Mutating a minibinder against a type I restriction modification specificity protein

The starting design was a 91-residue helical minibinder, set against a type I restriction modification DNA specificity domain-containing protein from Pseudomonadota. Its first and third helices lay across a site made largely of loops. All structures and outcomes were computed, not measured, with each effect judged by comparing predicted interfaces.

Target sequence, possibly one domain of the protein: MKMTLATIAEVRMGYSFRSRLEADAQGDVAVIQMKDIDDANLLHPEGLVRVQMPDLKDRHLVQAGDLLFRSRGATNSAALVGDGLGRAVLAAPMLLIRPQTEVVEPAYLQWFINHPSTQATLAGQAAGTAVKMIGKGVLHHLKVVLPPLEKQRRIVEVAQLALREAALLEELRGRRKALLEGILLRSAEETR

Starting binder sequence: SNINYEKFDFEELMYAAVMLIEQANDYREEAPKSGEAKKELKEFAERLKKGFEKALKKYKKMPNSDEVEDNIGQLEEHIEGFNELLEELDQ

Folding the sequences together gives this model.
Amino acid sequence: MKMTLATIAEVRMGYSFRSRLEADAQGDVAVIQMKDIDDANLLHPEGLVRVQMPDLKDRHLVQAGDLLFRSRGATNSAALVGDGLGRAVLAAPMLLIRPQTEVVEPAYLQWFINHPSTQATLAGQAAGTAVKMIGKGVLHHLKVVLPPLEKQRRIVEVAQLALREAALLEELRGRRKALLEGILLRSAEETR
Amino acid sequence: SNINYEKFDFEELMYAAVMLIEQANDYREEAPKSGEAKKELKEFAERLKKGFEKALKKYKKMPNSDEVEDNIGQLEEHIEGFNELLEELDQ
């Protein structure tokens, strides 16, 4: 069953700051910028800039289960907001996607958006715009394959297991490479 | 070649403001400073400011709502930032 994103999620533009952020370690709000999300689409809360925003409306605050969408750049991927972030705001030009959790699991929607087929669709959309940004309109019309919640959870479980397996295989490959490189260097250092 | 920011909607204006701020930061970090880059940045700020001022007038005529009031505040904050940038570039 396919649904448009607009029917299963809210999409908002991130907060548009008028100038470079003025960091304040005692600031009441953390700011999530593009740089705070790594190539694996993981948010790194330890490095978030804090700012004073006493007049910030609550509607701008992120919540656990929100998706943080890269509206421009090399990829148009999404990161998932977990628990424990505290008061935080997403910076423009990223888009916030807030799933209706009664019909779509946030982790499933993240998986679907980040799937290569969806990424190909989004890349085609960005290339056709003068601003070269994926806007709310494009996201609203995104067609989402939406199975029942139980199946969504099973898909996410399998996808997460596959990601963990891939990470372990890469670690093993790296260790084997480092070992071989060390053995060869020691061999080169041995005199006759 | 010249973008008419007076025809931009609110989202487009906010995206353009992000681009202006990024270009201003790039200029500030540049060494040596380029006169051409300064001129382009100033023209961008002036044109974008006109777009924001038109949008601000439009929103101020709309019926009050939380969204309209919030948008007015964001437009006003950015106009103040553009004025500060333009003053900086005149030094």

On helix 1, binder Glu11, Met14, Tyr15 and Val18 covered a mostly nonpolar patch that included target Met13, Ala92, Pro93 and Met133. Farther along, binder Glu22 and Glu29 paired with target Arg72 and Arg20. Helix 3 presented acidic side chains to target Arg18 and Arg59, and its His78 hydrogen-bonded to target Ser16.

Round 1. The binder mutations were Glu11→Tyr/Met14→Tyr. Both original residues touched target Met13; Glu11 also hydrogen-bonded to the target Lys136 backbone, and Met14 met target Ser16. Against the target, this form was predicted to perform far worse than the starting design. No reliable pose emerged, perhaps because two aromatic rings crowded this end of the site.

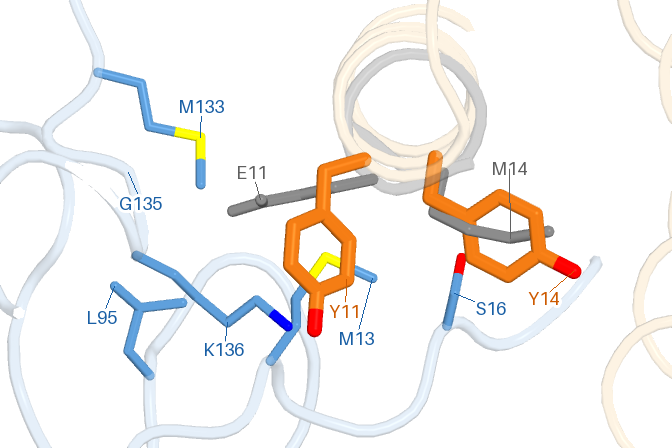
Glu11→Tyr/Met14→Tyr laid onto the earlier pose near target Met13, Ser16 and Lys136, with old side chains gray, new ones orange and target residues blue. Throughout, dashed lines are the polar contacts of just the one model drawn; the description keeps to bonds found in a majority of the models.

Round 2. Glu11→Phe/Glu80→Arg replaced the glutamate beside target Met13 and Lys136 and another that formed a salt bridge with target Arg18. The predicted outcome for binding was a steep decline. The binder could not be placed with confidence. Phenylalanine offers no side-chain hydrogen bond, and arginine could repel target Arg18, so either mutation might have been responsible.

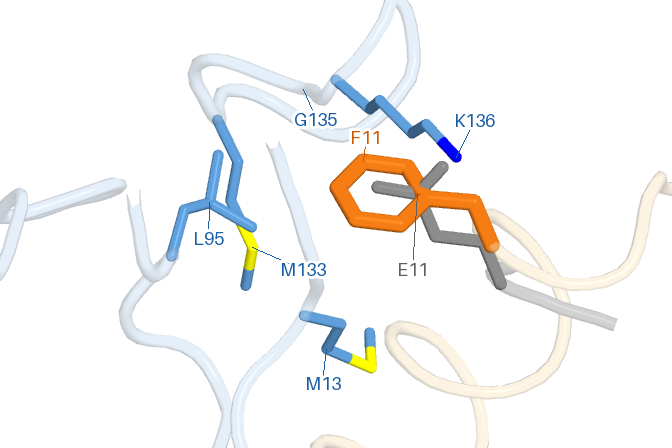
Glu11→Phe beside target Met13, Met133 and Lys136.

Round 3. Ile21→Val shortened a helix 1 side chain resting on target Arg18 and Ser19. With this mutation, predicted affinity rose, and the variant became the running best. Valine kept both contacts, and the binder Met14 backbone gained a hydrogen bond to target Ser16. Removing a carbon may have let the helix settle more comfortably against the loop.

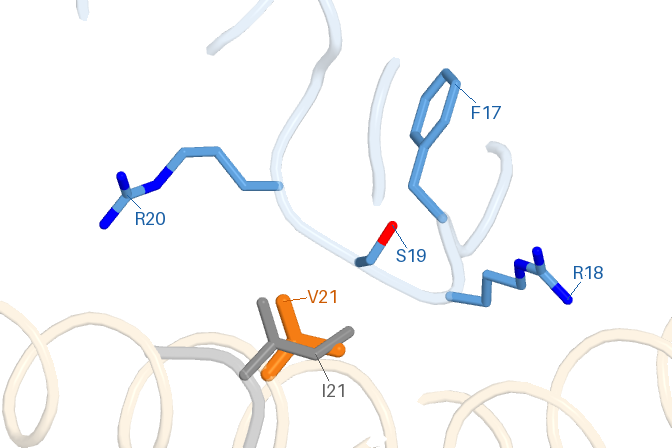
Ile21→Val beside target Phe17, Arg18, Ser19 and Arg20.

Round 4. Tyr15→Phe/Glu22→Leu/Glu29→Val/Asp70→Leu altered a tyrosine lying on target Met13, Pro93 and Met133, along with acids paired with target Arg72, Arg20 and Arg59, respectively. When these were introduced, modelled binding weakened greatly. There was no dependable pose to inspect. Leaving the target arginines facing nonpolar groups was a likely cause, though no mutation was isolated.

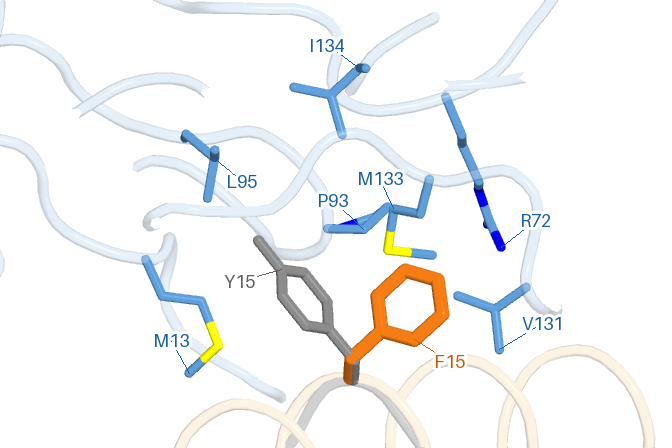
Tyr15→Phe laid onto the earlier pose near target Met13, Pro93 and Met133.

Round 5. The mutations were Glu11→Asp/Asn25→Tyr/His78→Tyr/Glu80→His. Binder Glu11 touched target Lys136, Asn25 lay on target Arg20, His78 hydrogen-bonded to target Ser16, and Glu80 paired with target Arg18. The set was computed to be strongly unfavorable. Its placement was uncertain; one possibility was that the longer tyrosine could not reproduce the hydrogen bonds of histidine.

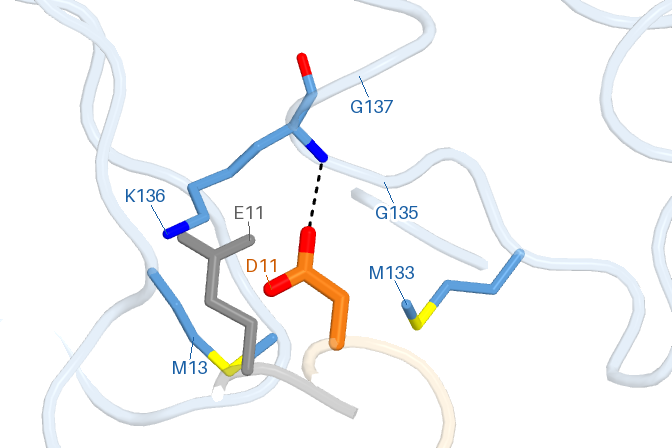
Glu11→Asp near target Met13, Gly135 and Lys136.

Round 6. Glu11→Ile/Glu29→Met/His78→Asn/Glu84→Ala replaced residues contacting target Lys136, Arg20, Ser16 and Arg18, respectively. This form performed far worse than the running best in the prediction. It gave no trustworthy complex. Stripping three negative charges from a surface facing lysine and arginines probably hurt, and losing the histidine may have added to the cost.

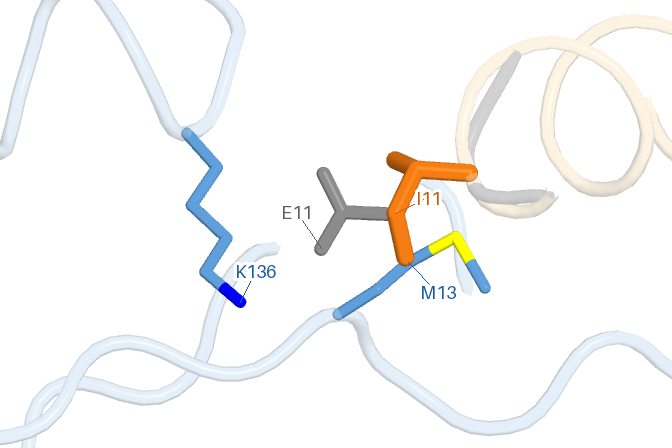
Glu11→Ile laid onto the earlier pose beside target Met13 and Lys136.

Round 7. The binder received Val18→Ile/Met19→Phe/Glu22→Asp/Ala55→Gln. Val18 sat on target Ala92, Met19 grazed target Arg72, Glu22 paired with that arginine, and Ala55 on helix 2 made no lasting contact. The result was a large decline in predicted binding. Ile18 added target Pro93, while Phe19 and Gln55 gained nothing. Asp22 lost the salt bridge, and the binder Met14 hydrogen bond disappeared, although binder Glu11 and Asp70 gained contacts. Aspartate was probably too short to reach target Arg72, but its share of the loss was not isolated.

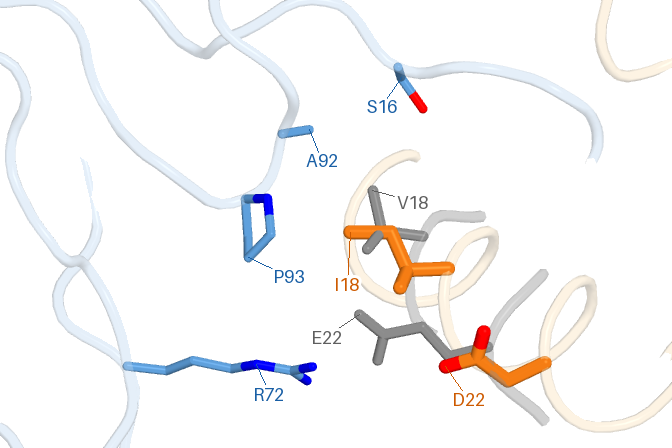
Val18→Ile/Glu22→Asp near target Arg72, Ala92 and Pro93.

Round 8. Glu77→Gln/Gly81→Gln changed two helix 3 residues that only brushed target Arg18, with Glu77 also skimming target Tyr15. With this pair, predicted affinity fell sharply. No convincing pose was found. Such faint original contacts did not explain the drop, though glutamine may have filled space that glycine had left for target Arg18.

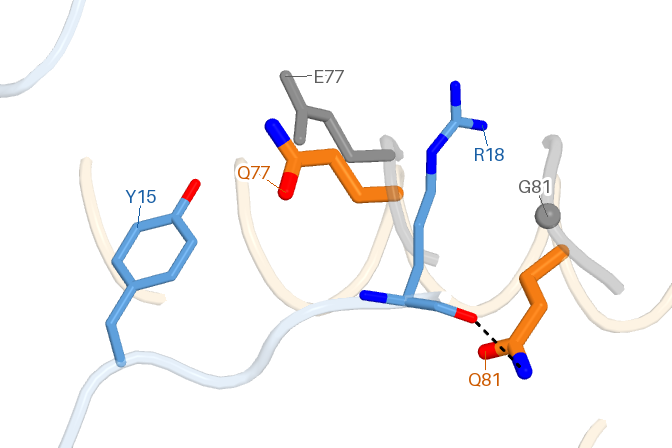
Glu77→Gln/Gly81→Gln beside target Tyr15 and Arg18.

Round 9. Glu29→Asp/Glu77→His shortened the acid paired with target Arg20 and replaced the one skimming target Tyr15 and Arg18. Once they were introduced, predicted binding stayed about the same, and the pair was not kept. Asp29 preserved the salt bridge, suggesting that this position tolerated a shorter acid. His77 lay against target Arg18 and made a backbone hydrogen bond to it, without evident net benefit.

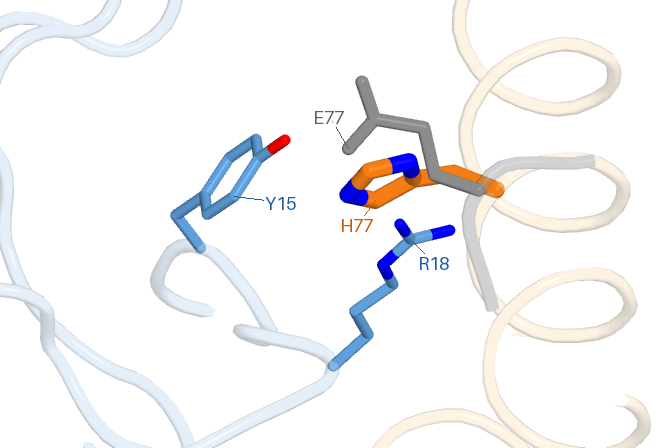
Glu77→His beside target Tyr15 and Arg18.

Round 10. Val18→Ile/Asn25→Asp altered helix 1 residues resting on target Ala92 and Arg20, respectively. The combination was predicted to be unfavorable. Ile18 reached target Pro93 as well, but Asp25 hardly met target Arg20 despite its complementary charge. Binder Glu11 gained a hydrogen bond to the target Lys136 backbone, while binder Met14 lost its bond to target Ser16, suggesting a small shift of the helix.

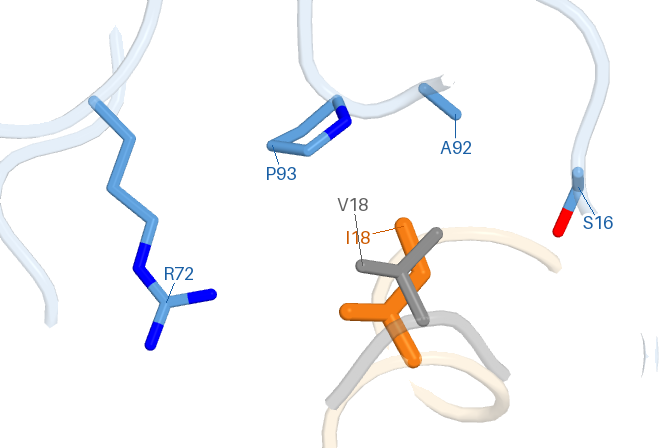
Val18→Ile near target Ser16, Ala92 and Pro93.

Round 11. Val18→Ile alone enlarged the side chain over target Ala92. Against the target, this form was modelled as worse than the running best. The added contact with target Pro93 and the exchange of hydrogen bonds both recurred, and binder Asp70 gained packing against target Arg59. Isoleucine was therefore costly by itself in this background, possibly because its bulk changed how the helix sat.

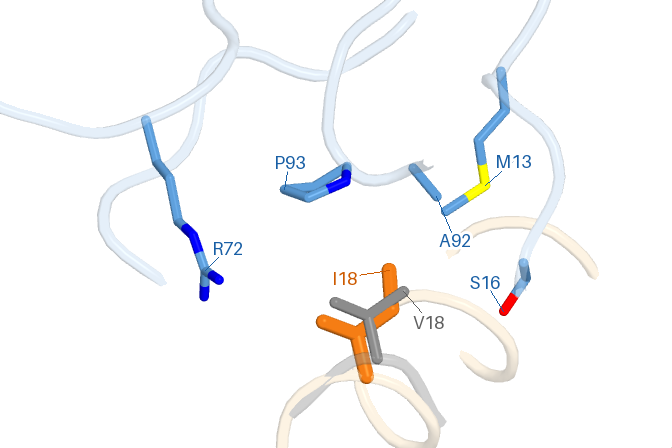
Val18→Ile among target Met13, Ser16, Ala92 and Pro93.

Round 12. The binder was given Tyr15→Met/Asn25→Glu/Glu77→Gln/Glu84→Gln. Its Tyr15 covered target Met13, Pro93 and Met133, Asn25 touched target Arg20, Glu77 grazed target Arg18, and Glu84 paired with that arginine. Predicted binding was essentially unchanged, so the running best stood. Met15 and Glu25 kept the old packing, Gln77 made a backbone hydrogen bond to target Arg18, and Gln84 lost the salt bridge. Methionine apparently supplied enough nonpolar surface, although gains and losses could have cancelled. Tolerance of Gln77 here pointed to Gly81→Gln as the likelier problem in round 8.

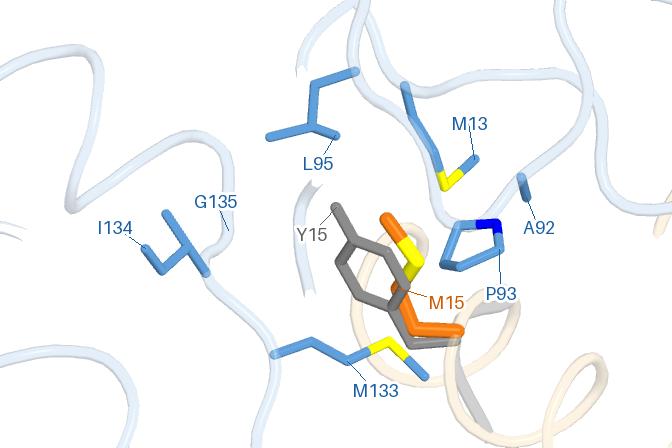
Tyr15→Met among target Met13, Pro93 and Met133.

Round 13. Asp66→Asn neutralized a helix 3 residue with no persistent target contact. With it, predicted affinity stayed about where it was, and the variant was set aside. Asn66 leaned on target Arg59, and binder Glu11 and Tyr15 gained hydrogen bonds to the backbones of target Lys136 and Ile134. Loss of the binder Met14 hydrogen bond may have offset these gains.

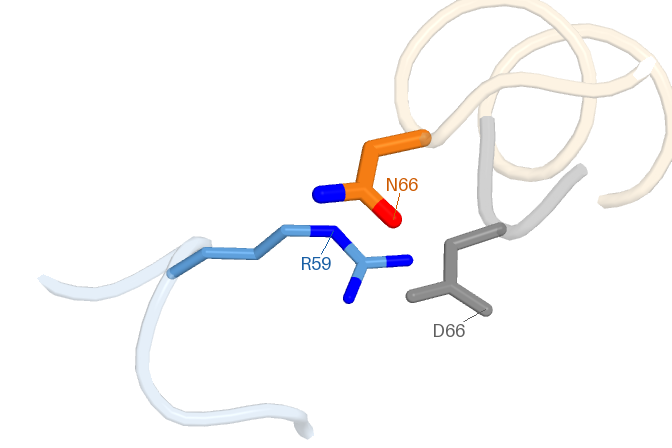
Asp66→Asn beside target Arg59.

Round 14. Glu29→Asp/Asp66→Asn combined mutations at the partner of target Arg20 and at the unengaged helix 3 aspartate. When both were introduced, predicted binding improved, giving a new running best. Asp29 held the salt bridge, and the other contact changes matched round 13. Neither mutation had produced a gain in its earlier round. Small effects may have added up, but the contacts did not show why.

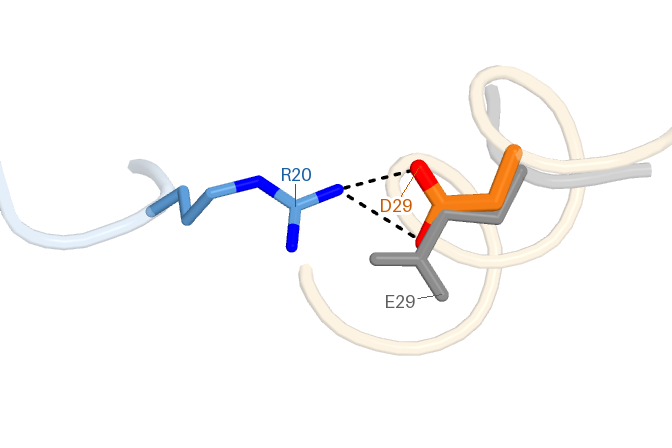
Glu29→Asp beside target Arg20.

Round 15. The mutations were Phe10→Tyr/Val18→Ile/Ala31→Ser/Glu77→His. In the running best, Val18 now touched target Ala92 and Pro93, Glu77 paired with target Arg18, and Phe10 and Ala31 had no stable target contacts. The set was computed to be favorable and was carried forward. Tyr10 and Ser31 stayed unengaged, and Ile18 kept the same partners. His77 lay on target Tyr15 and Arg18 and hydrogen-bonded with the latter, while binder Tyr15 lost its bond to target Ile134 and binder Met19 left target Met133. Histidine was a plausible contributor, but it had brought no gain in round 9 and Ile18 had previously hurt, so the benefit probably depended on the combination.

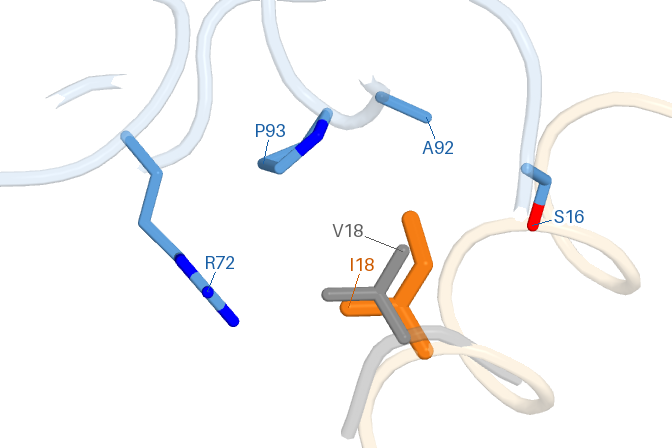
Val18→Ile near target Arg72, Ala92 and Pro93.

Round 16. Asp29→Trp replaced the acid paired with target Arg20. This form was predicted to perform worse than the running best. Tryptophan made only glancing contact with the arginine, suggesting that its ring could not make up for the lost salt bridge.

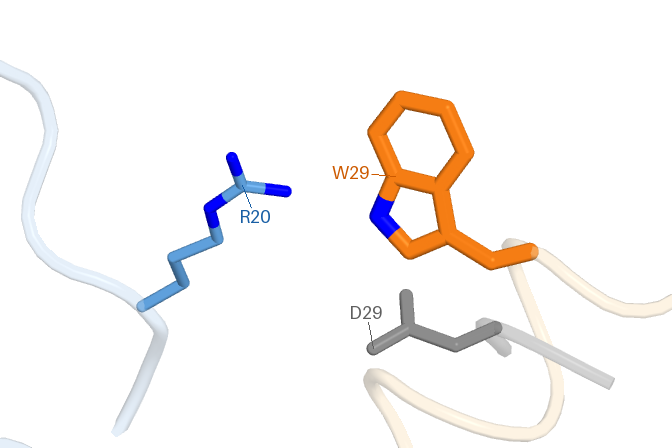
Asp29→Trp beside target Arg20.

The overall best design came from round 15 and carried Phe10→Tyr/Val18→Ile/Ile21→Val/Glu29→Asp/Ala31→Ser/Asp66→Asn/Glu77→His. Its interface was modelled with confidence, and its predicted binding was far better than that of the starting design.

Final binder sequence: SNINYEKFDYEELMYAAIMLVEQANDYRDESPKSGEAKKELKEFAERLKKGFEKALKKYKKMPNSNEVEDNIGQLEHHIEGFNELLEELDQ

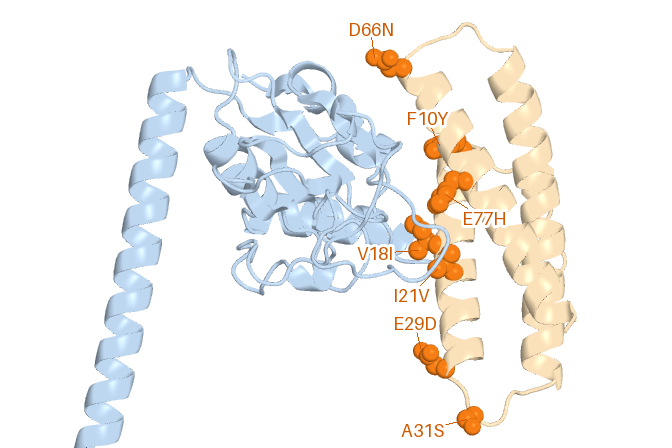
The final complex, with the target pale blue, the binder pale orange and side chains that differ from the start as orange spheres.

The predictions favored a binder with nonpolar packing bordered by acids. On helix 1, that meant Met14 and tyrosine or methionine at 15 over target Met13, valine at 21 against target Arg18 and Ser19, and valine or isoleucine at 18, depending on background. The favored acids were Glu11 by target Lys136, the long Glu22 for target Arg72, and aspartate or glutamate at 29 for target Arg20. On helix 3, the best model paired binder Glu69 and Asp70 with target Arg59, with Asn66 alongside, and binder Glu80 and Glu84 with target Arg18, though Glu84 appeared replaceable. Binder Gln74, His77 and His78 supplied hydrogen bonds to the target loop from Ser16 to Arg18.

The predictions disfavored tryptophan at binder position 29. With less certainty, because those mutations came in groups, they also argued against swapping several interface acids for nonpolar residues, shortening Glu22, replacing His78, facing target Arg18 with a positive charge, or adding bulk at binder positions 11, 14 and 81.